# Editing a minibinder against toxin CcdB

The target is toxin CcdB from Roseobacteraceae.

Target sequence: MAQYRVYRLQGGELVLDLQTDMIATSTRIVARLVPPEEVGPALKDATPILRVDGRPMLLLTTHMAAVPGAILQDEVQDLSGDSYTILRAVDMVFTGI

Starting binder sequence: MSAFEKLRDKGLKLIEEAEKKLGRPFSDELVRQIRVQMGGHLRMFAAGEITEEEAVAEFREIIEAAVKYAKNN

Predicted complex (target, then binder):
């Protein structure tokens, strides 16, 4: 498991791993990736769109969770090339903007 | 001040205290990553998923890990 990797969970959900290797803690911070058609317009305006397997997906930074690293086994993509966009969106959670 | 803002400010204070104890500031990149990790727990607190006490415990774990990284790098 590594930061900016996309994992498919046992239930079929996609999550983006947000945990840096610089900070080793008991859980990993992740955010769900969902198809834009599954969310309402207000949420679409608050979240960046990332391409996963050629499909547009919304990164739900407003729904971050802490999960055990053990469930992050099925890596499906590396989004480290989008790290600037991802970090900027996630930092807005901390600032409350 | 809102409960969210109070808890966020507590996280910022913990960073400052850790830098003083370390004797130098964390790198800008490390601070950004600390904020990502703290932000996740802040969001869970704001949603009522964890208590303030639980969020502060996670902040302390994050800081401990960051200090360990900074000492080795």
């Amino acid at each position: 498991m590594a930061q900016y990797r996309v994992y498919r969970l046992q239930g079929g959900e996609l999550v983006l791993d947000l945990q840096t290797d610089m900070i080793a803690t008991s859980t990993r911070i992740v955010a769900r990736l969902v198809p834009p058609e599954e969310v309402g317009p207000a949420l679409k305006d608050a979240t960046p769109i990332l391409r996963v397997d050629g499909r547009p997906m919304l990164l739900l930074t407003t729904h971050m969770a802490a999960v055990p690293g053990a469930i992050l086994q099925d890596e499906v993509q590396d989004l480290s090339g989008d790290s600037y966009t991802i970090l900027r969106a996630v930092d807005m959670v901390f600032t409350g903007i | 001040m809102s409960a969210f803002e109070k808890l966020r400010d507590k996280g910022l204070k913990l960073i400052e205290e850790a830098e003083k104890k370390l004797g130098r500031p964390f790198s800008d990149e490390l601070v950004r990553q600390i904020r990502v990790q703290m932000g996740g727990h802040l969001r869970m607190f704001a949603a009522g998923e964890i208590t303030e006490e639980e969020a502060v415990a996670e902040f302390r774990e994050i800081i401990e890990a960051a200090v360990k990284y900074a000492k080795n790098n």

All structures and effects described here are computed predictions rather than measurements, and real binding may differ.

## p.Leu12Lys and p.Ala65Asp

Within the binder, these changes are predicted to sharply decrease affinity relative to the template, the best design so far. Binder Leu12, in helix 1, rests on target Phe94, and binder Ala65, in helix 3, meets target Ile23 and Ala24. The variant cannot be placed reliably, perhaps because both edits bring charge to nonpolar contacts.

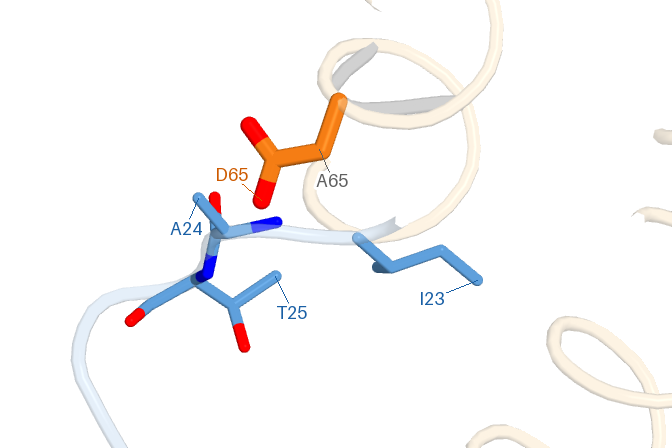
The p.Ala65Asp edit, overlaid on the template's pose near Ile23, Ala24 and Thr25, with the old side chain gray, the new one orange and target residues blue. The close-ups each come from a single predicted structure, whose polar contacts are dashed; the text follows the consensus of the predictions, so the two can differ.

## p.His41Phe

All told, the p.His41Phe variant is predicted to bind more strongly, and it becomes the template. In helix 2, histidine touches target Ile29, while phenylalanine also reaches target Ala66. A nonpolar ring probably suits this hydrophobic patch better. Binder Arg43 also gains hydrogen bonds to the target backbone at Thr61 and Val90.

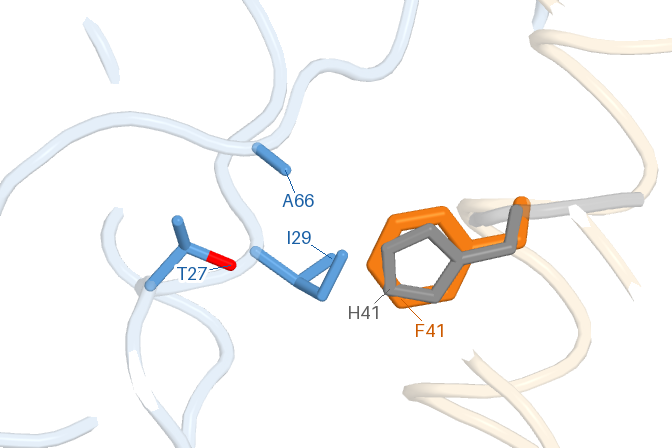
The p.His41Phe edit with target Thr27, Ile29 and Ala66.

## p.Leu30Ile and p.Ile62Val

For this variant, predicted affinity stays about level, and the template is unchanged. Binder residue 30, in helix 2, keeps target Met22 but loses Ile23, which the shorter Val62 in helix 3 only grazes. New contacts, from binder Ala66 to target Ile23 and binder Met38 to target Phe94, may compensate.

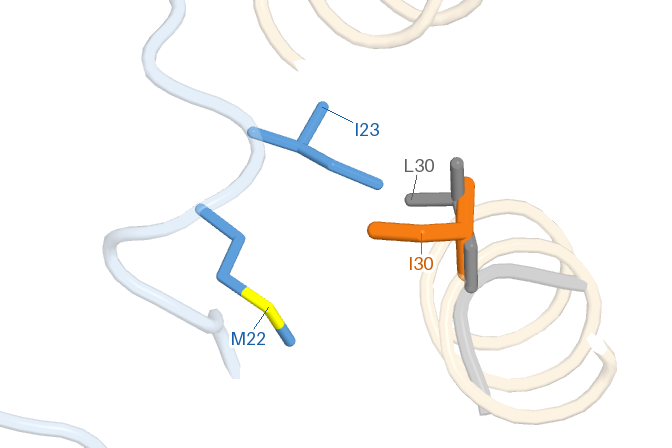
The p.Leu30Ile edit with target Met22 and Ile23.

## p.Leu30Tyr

Within the binder, the p.Leu30Tyr change greatly decreases modelled affinity. Leucine fits against target Met22 and Ile23, whereas tyrosine yields no dependable complex. Its ring and hydroxyl may be too bulky or polar for this spot.

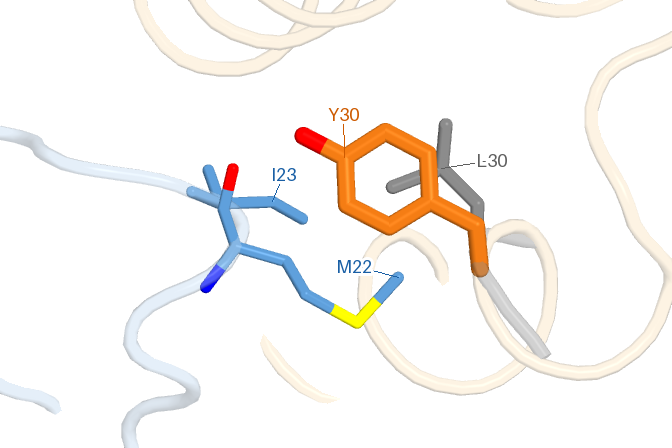
The p.Leu30Tyr edit, overlaid on the template's pose near target Met22 and Ile23.

## p.Gln37Asn and p.Arg43Asn

All told, this variant is expected to bind more weakly. In helix 2, Asn37 keeps the hydrogen bond to target Gln19 but no longer packs against it. Asn43 bonds to the target backbone at Thr61 and Thr62, giving up arginine's reach to Val90 and Val93. Binder Glu61 also loses its bonds to target Ser26. Either shortened side chain could be responsible.

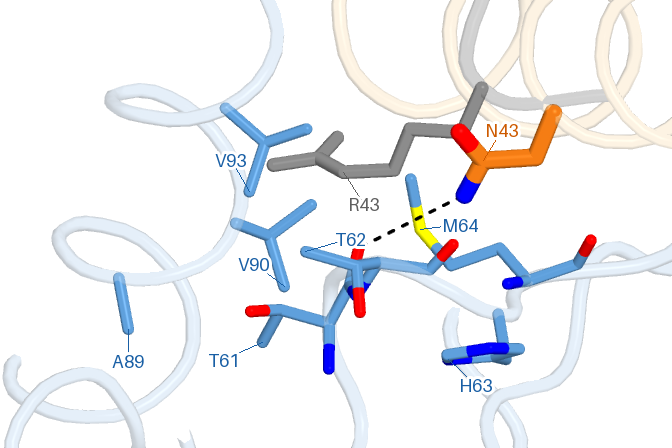
The p.Arg43Asn edit with target Thr61 through Met64, Val90 and Val93.

## p.Gly39Leu

For the p.Gly39Leu variant, computed affinity is about level with the template, so the edit is not kept. Glycine in helix 2 hardly reaches target Val93 and Phe94, while leucine contacts both, plus Met64 and Val90. However, binder Arg43 loses its hold on target Val90 and its packing on Thr61, which may cancel the gain.

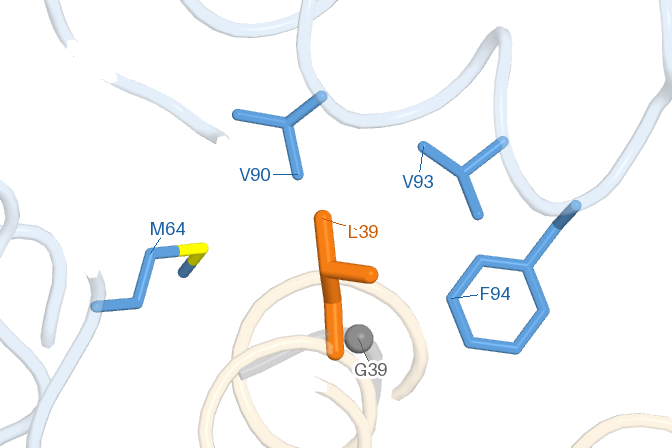
The p.Gly39Leu edit with target Met64, Val90, Val93 and Phe94.

## p.Arg43Thr

Within the binder, the p.Arg43Thr change increases predicted affinity and is carried forward. Arginine spans target Thr61, Met64, Val90 and Val93. Threonine instead sits against Thr62 and His63 and hydrogen-bonds to the Met64 backbone. Binder Ala47 and Glu49 now reach target His63, suggesting that this compact polar residue lets the end of helix 2 settle against the target loop.

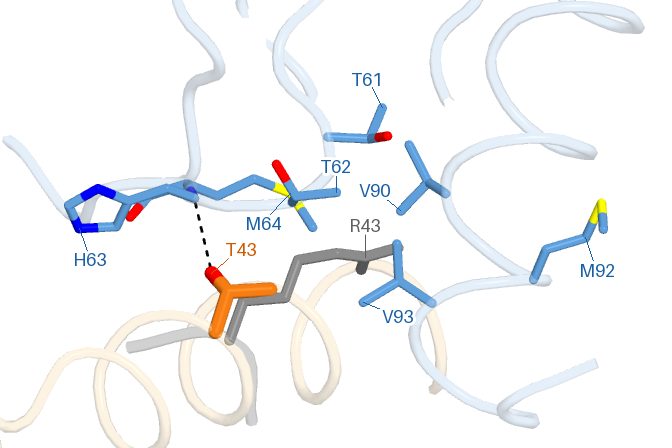
The p.Arg43Thr edit with target Thr61 through Met64, Val90 and Val93.

## p.Leu30Glu

All told, the p.Leu30Glu variant is predicted to bind much more weakly. Glutamate makes only glancing contact with target Met22 and Ile23, where leucine packs. Binder Ile34 and Ile62 also lose target Ile23, and binder Gln37 loses its bond to the target Leu18 backbone. The charge probably disrupts the hydrophobic cluster.

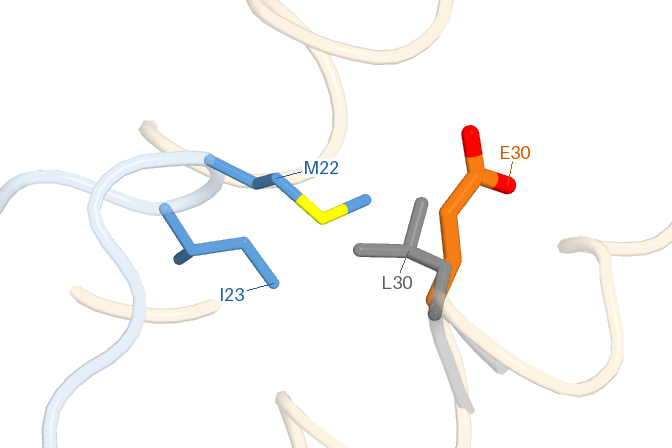
The p.Leu30Glu edit with target Met22 and Ile23.

## p.Thr43Leu and p.Ile62Ser

For this variant, expected affinity falls steeply, and no reliable binding arrangement emerges. Leucine lacks the hydroxyl of binder Thr43, which sits by target Thr62 through Met64, and serine removes the nonpolar bulk that binder Ile62 presents to target Ile23. Either loss could matter.

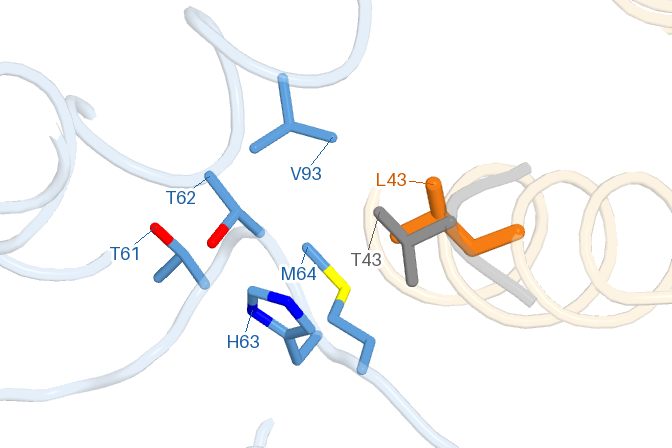
The p.Thr43Leu edit with target Thr61 through Met64 and Val93.

## p.Gln37Met and p.Glu61Lys

Within the binder, these changes greatly decrease predicted affinity and leave its placement uncertain. Methionine cannot reproduce the hydrogen bonds from binder Gln37 to target Gln19 and the Leu18 backbone. Lysine reverses the charge of binder Glu61, in helix 3, which contacts target Thr25 and bonds to Ser26. This variant does not separate the two effects.

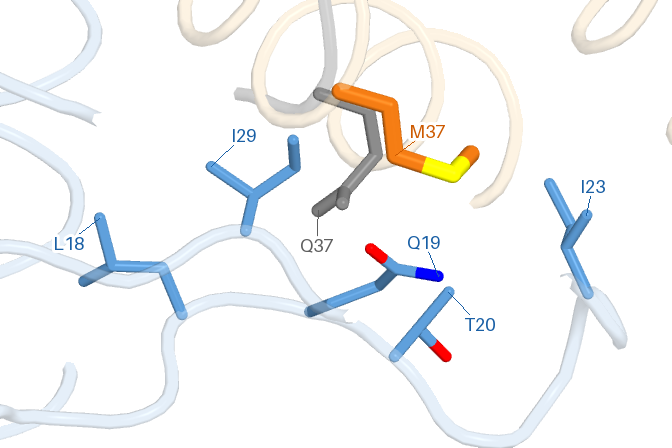
The p.Gln37Met edit with target Leu18, Gln19, Thr20, Ile23 and Ile29.

## p.Met38Ile and p.Leu42Ile

All told, this variant binds more weakly in the prediction. Both original helix 2 residues lean on target Phe94. Ile38 keeps that contact, but Ile42 only skims the ring. Branching close to the backbone may fit less well here, though neither edit is tested alone.

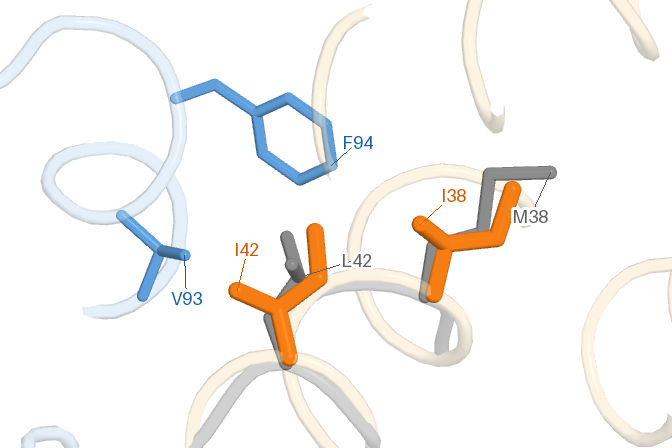
The p.Met38Ile and p.Leu42Ile edits with target Val93 and Phe94.

## p.Phe41Met and p.Ala65Phe

For this variant, modelled affinity falls far below the template's, with no trustworthy complex to inspect. Methionine removes the binder's ring from target Ile29 and Ala66, while phenylalanine may crowd target Ile23 where binder Ala65 fits. Either could explain the drop.

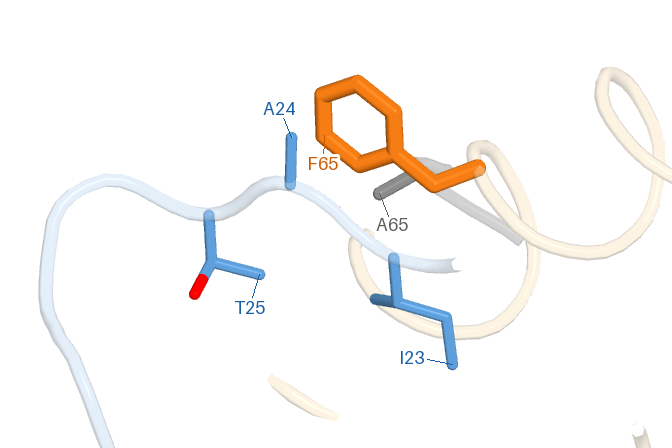
The p.Ala65Phe edit with target Ile23, Ala24 and Thr25.

## p.Leu30Ile and p.Tyr69Glu

Within the binder, this pair sharply decreases expected affinity, and the binding position is unresolved. Binder Leu30 and Tyr69, the latter in helix 3, both cover target Met22. Since Ile30 is tolerated in an earlier pair, exchanging the aromatic ring for a charge is the likelier cause, though this is not isolated.

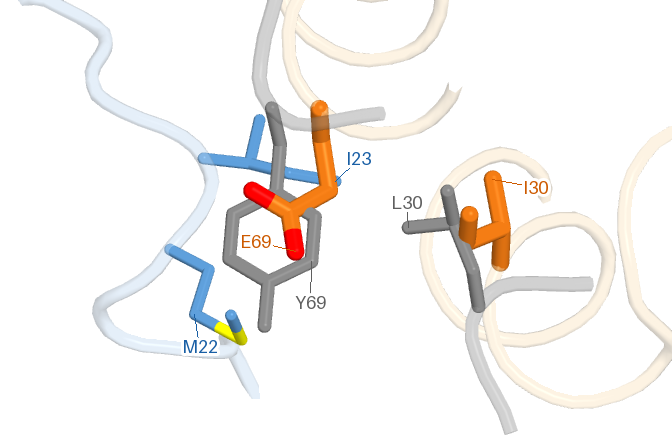
The p.Leu30Ile and p.Tyr69Glu edits with target Met22 and Ile23.

## p.Glu29Phe and p.Ala66Gly

All told, this variant is predicted to bind far more weakly and has no dependable placement. In the template, Glu29 in helix 2 lies against target Met22, and Ala66 in helix 3 brushes target Ile23. These modest contacts do not explain the loss, though the ring might crowd Met22 or glycine might loosen the helix.

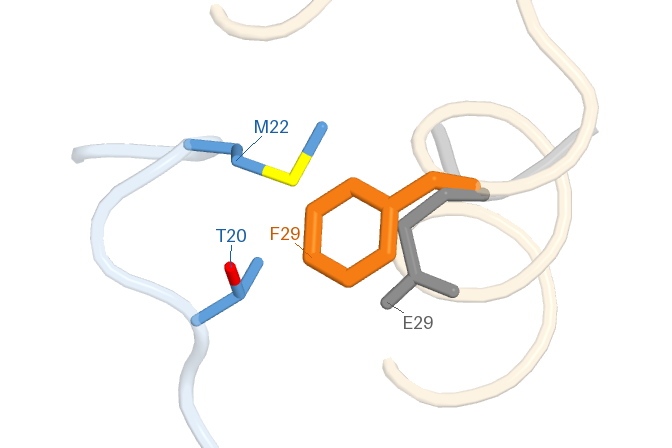
The p.Glu29Phe edit, overlaid on the template's pose near target Thr20 and Met22.

## p.Gly39Leu and p.Glu61Lys

For this variant, predicted affinity rises, and both edits enter the template. Binder Leu39 fills the space against target Met64, Val90, Val93 and Phe94 that glycine leaves largely empty. Binder Lys61 gives up glutamate's bonds to target Ser26 and only grazes Thr25. Leucine may help now that it no longer competes with binder Arg43, although the pair shares the credit. Tolerance of Lys61 also points to p.Gln37Met as the likelier problem in the earlier pairing.

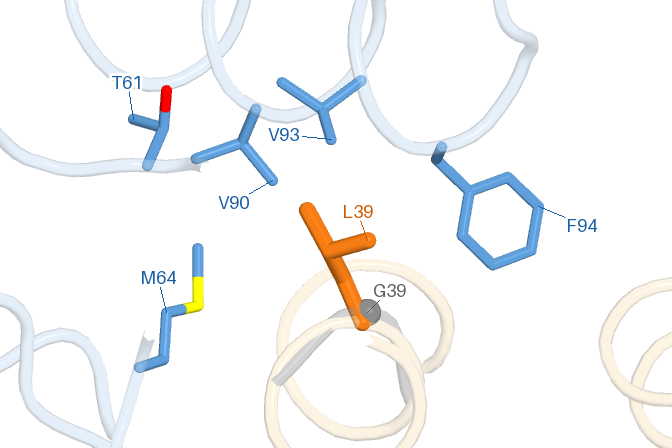
The p.Gly39Leu edit with target Thr61, Met64, Val90, Val93 and Phe94.

## p.Lys61Ala

Within the binder, the p.Lys61Ala change leaves computed affinity about the same, and lysine stays. Both side chains have only marginal contact with target Thr25, so the positive charge seems to contribute little.

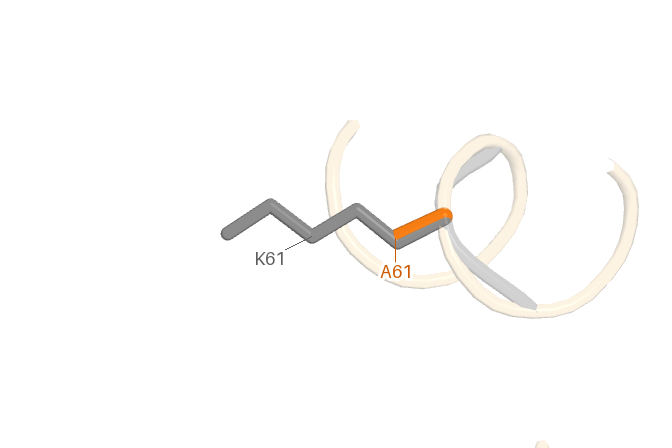
The p.Lys61Ala edit, with no target residue close enough to be drawn.

## p.Leu12Phe

All told, the p.Leu12Phe variant is expected to bind more weakly. Phenylalanine meets target Phe94 as leucine does, but binder Arg8 loses its hydrogen bond to the target Thr95 backbone. The larger ring may nudge helix 1 out of position.

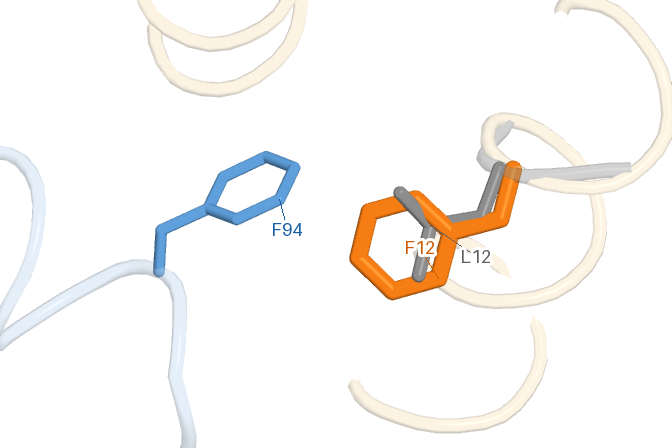
The p.Leu12Phe edit with target Phe94.

## p.Glu29Asp

For the p.Glu29Asp variant, predicted affinity stays roughly level, and the template stands. Aspartate keeps the charge but falls mostly short of target Met22, suggesting that glutamate's contact there is minor.

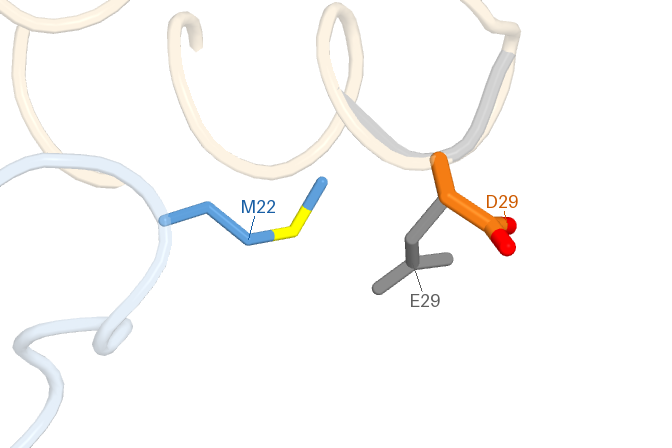
The p.Glu29Asp edit with target Met22.

## What the predictions favor against CcdB

The best design carries p.Gly39Leu, p.His41Phe, p.Arg43Thr and p.Glu61Lys. Its interface is modelled with confidence, and it is predicted to bind far better than the starting binder.

Final binder sequence: MSAFEKLRDKGLKLIEEAEKKLGRPFSDELVRQIRVQMLGFLTMFAAGEITEEEAVAEFRKIIEAAVKYAKNN

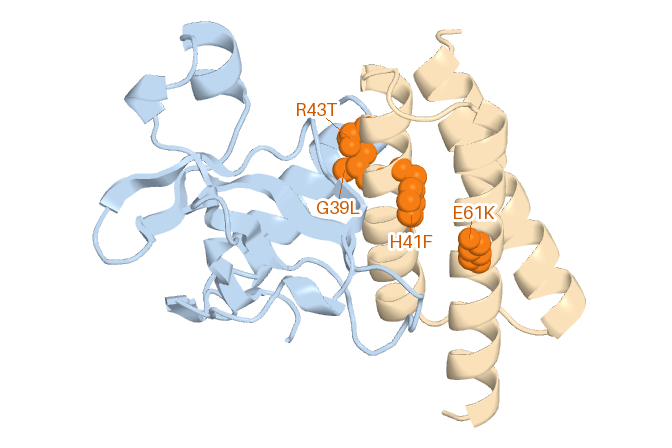
The final complex, with the target pale blue, the binder pale orange and side chains that differ from the start as orange spheres.

The predictions favor nonpolar cover over three parts of the target. Around target Phe94, binder Leu12, Leu39 and Leu42 supply aliphatic packing, with Leu39 also reaching Met64, Val90 and Val93. Target Met22 and Ile23 are enclosed by binder Leu30, Ile34, Ile62, a small Ala65 and an aromatic Tyr69. Target Ile29 and Ala66 suit a phenylalanine at binder position 41.

Polar contacts complete the modelled interface. Binder Gln37 bonds to target Gln19 and the Leu18 backbone, and a compact Thr43 fits the target loop around His63. Binder Arg8 bonds to the target backbone at Phe94 and Thr95. Binder Gln33 bonds to target Gln3 and binder Arg35 forms a salt bridge with target Asp91, though neither position is varied. Binder position 61 appears permissive, and position 29 accepts either acidic residue.

The predictions most clearly disfavor a negative charge or a tyrosine at binder position 30 and phenylalanine at 12. Evidence from paired edits alone also cautions against charge at 12, 65 or 69, bulk at 65, serine at 62, isoleucine at 38 and 42 together, and replacing Gln37.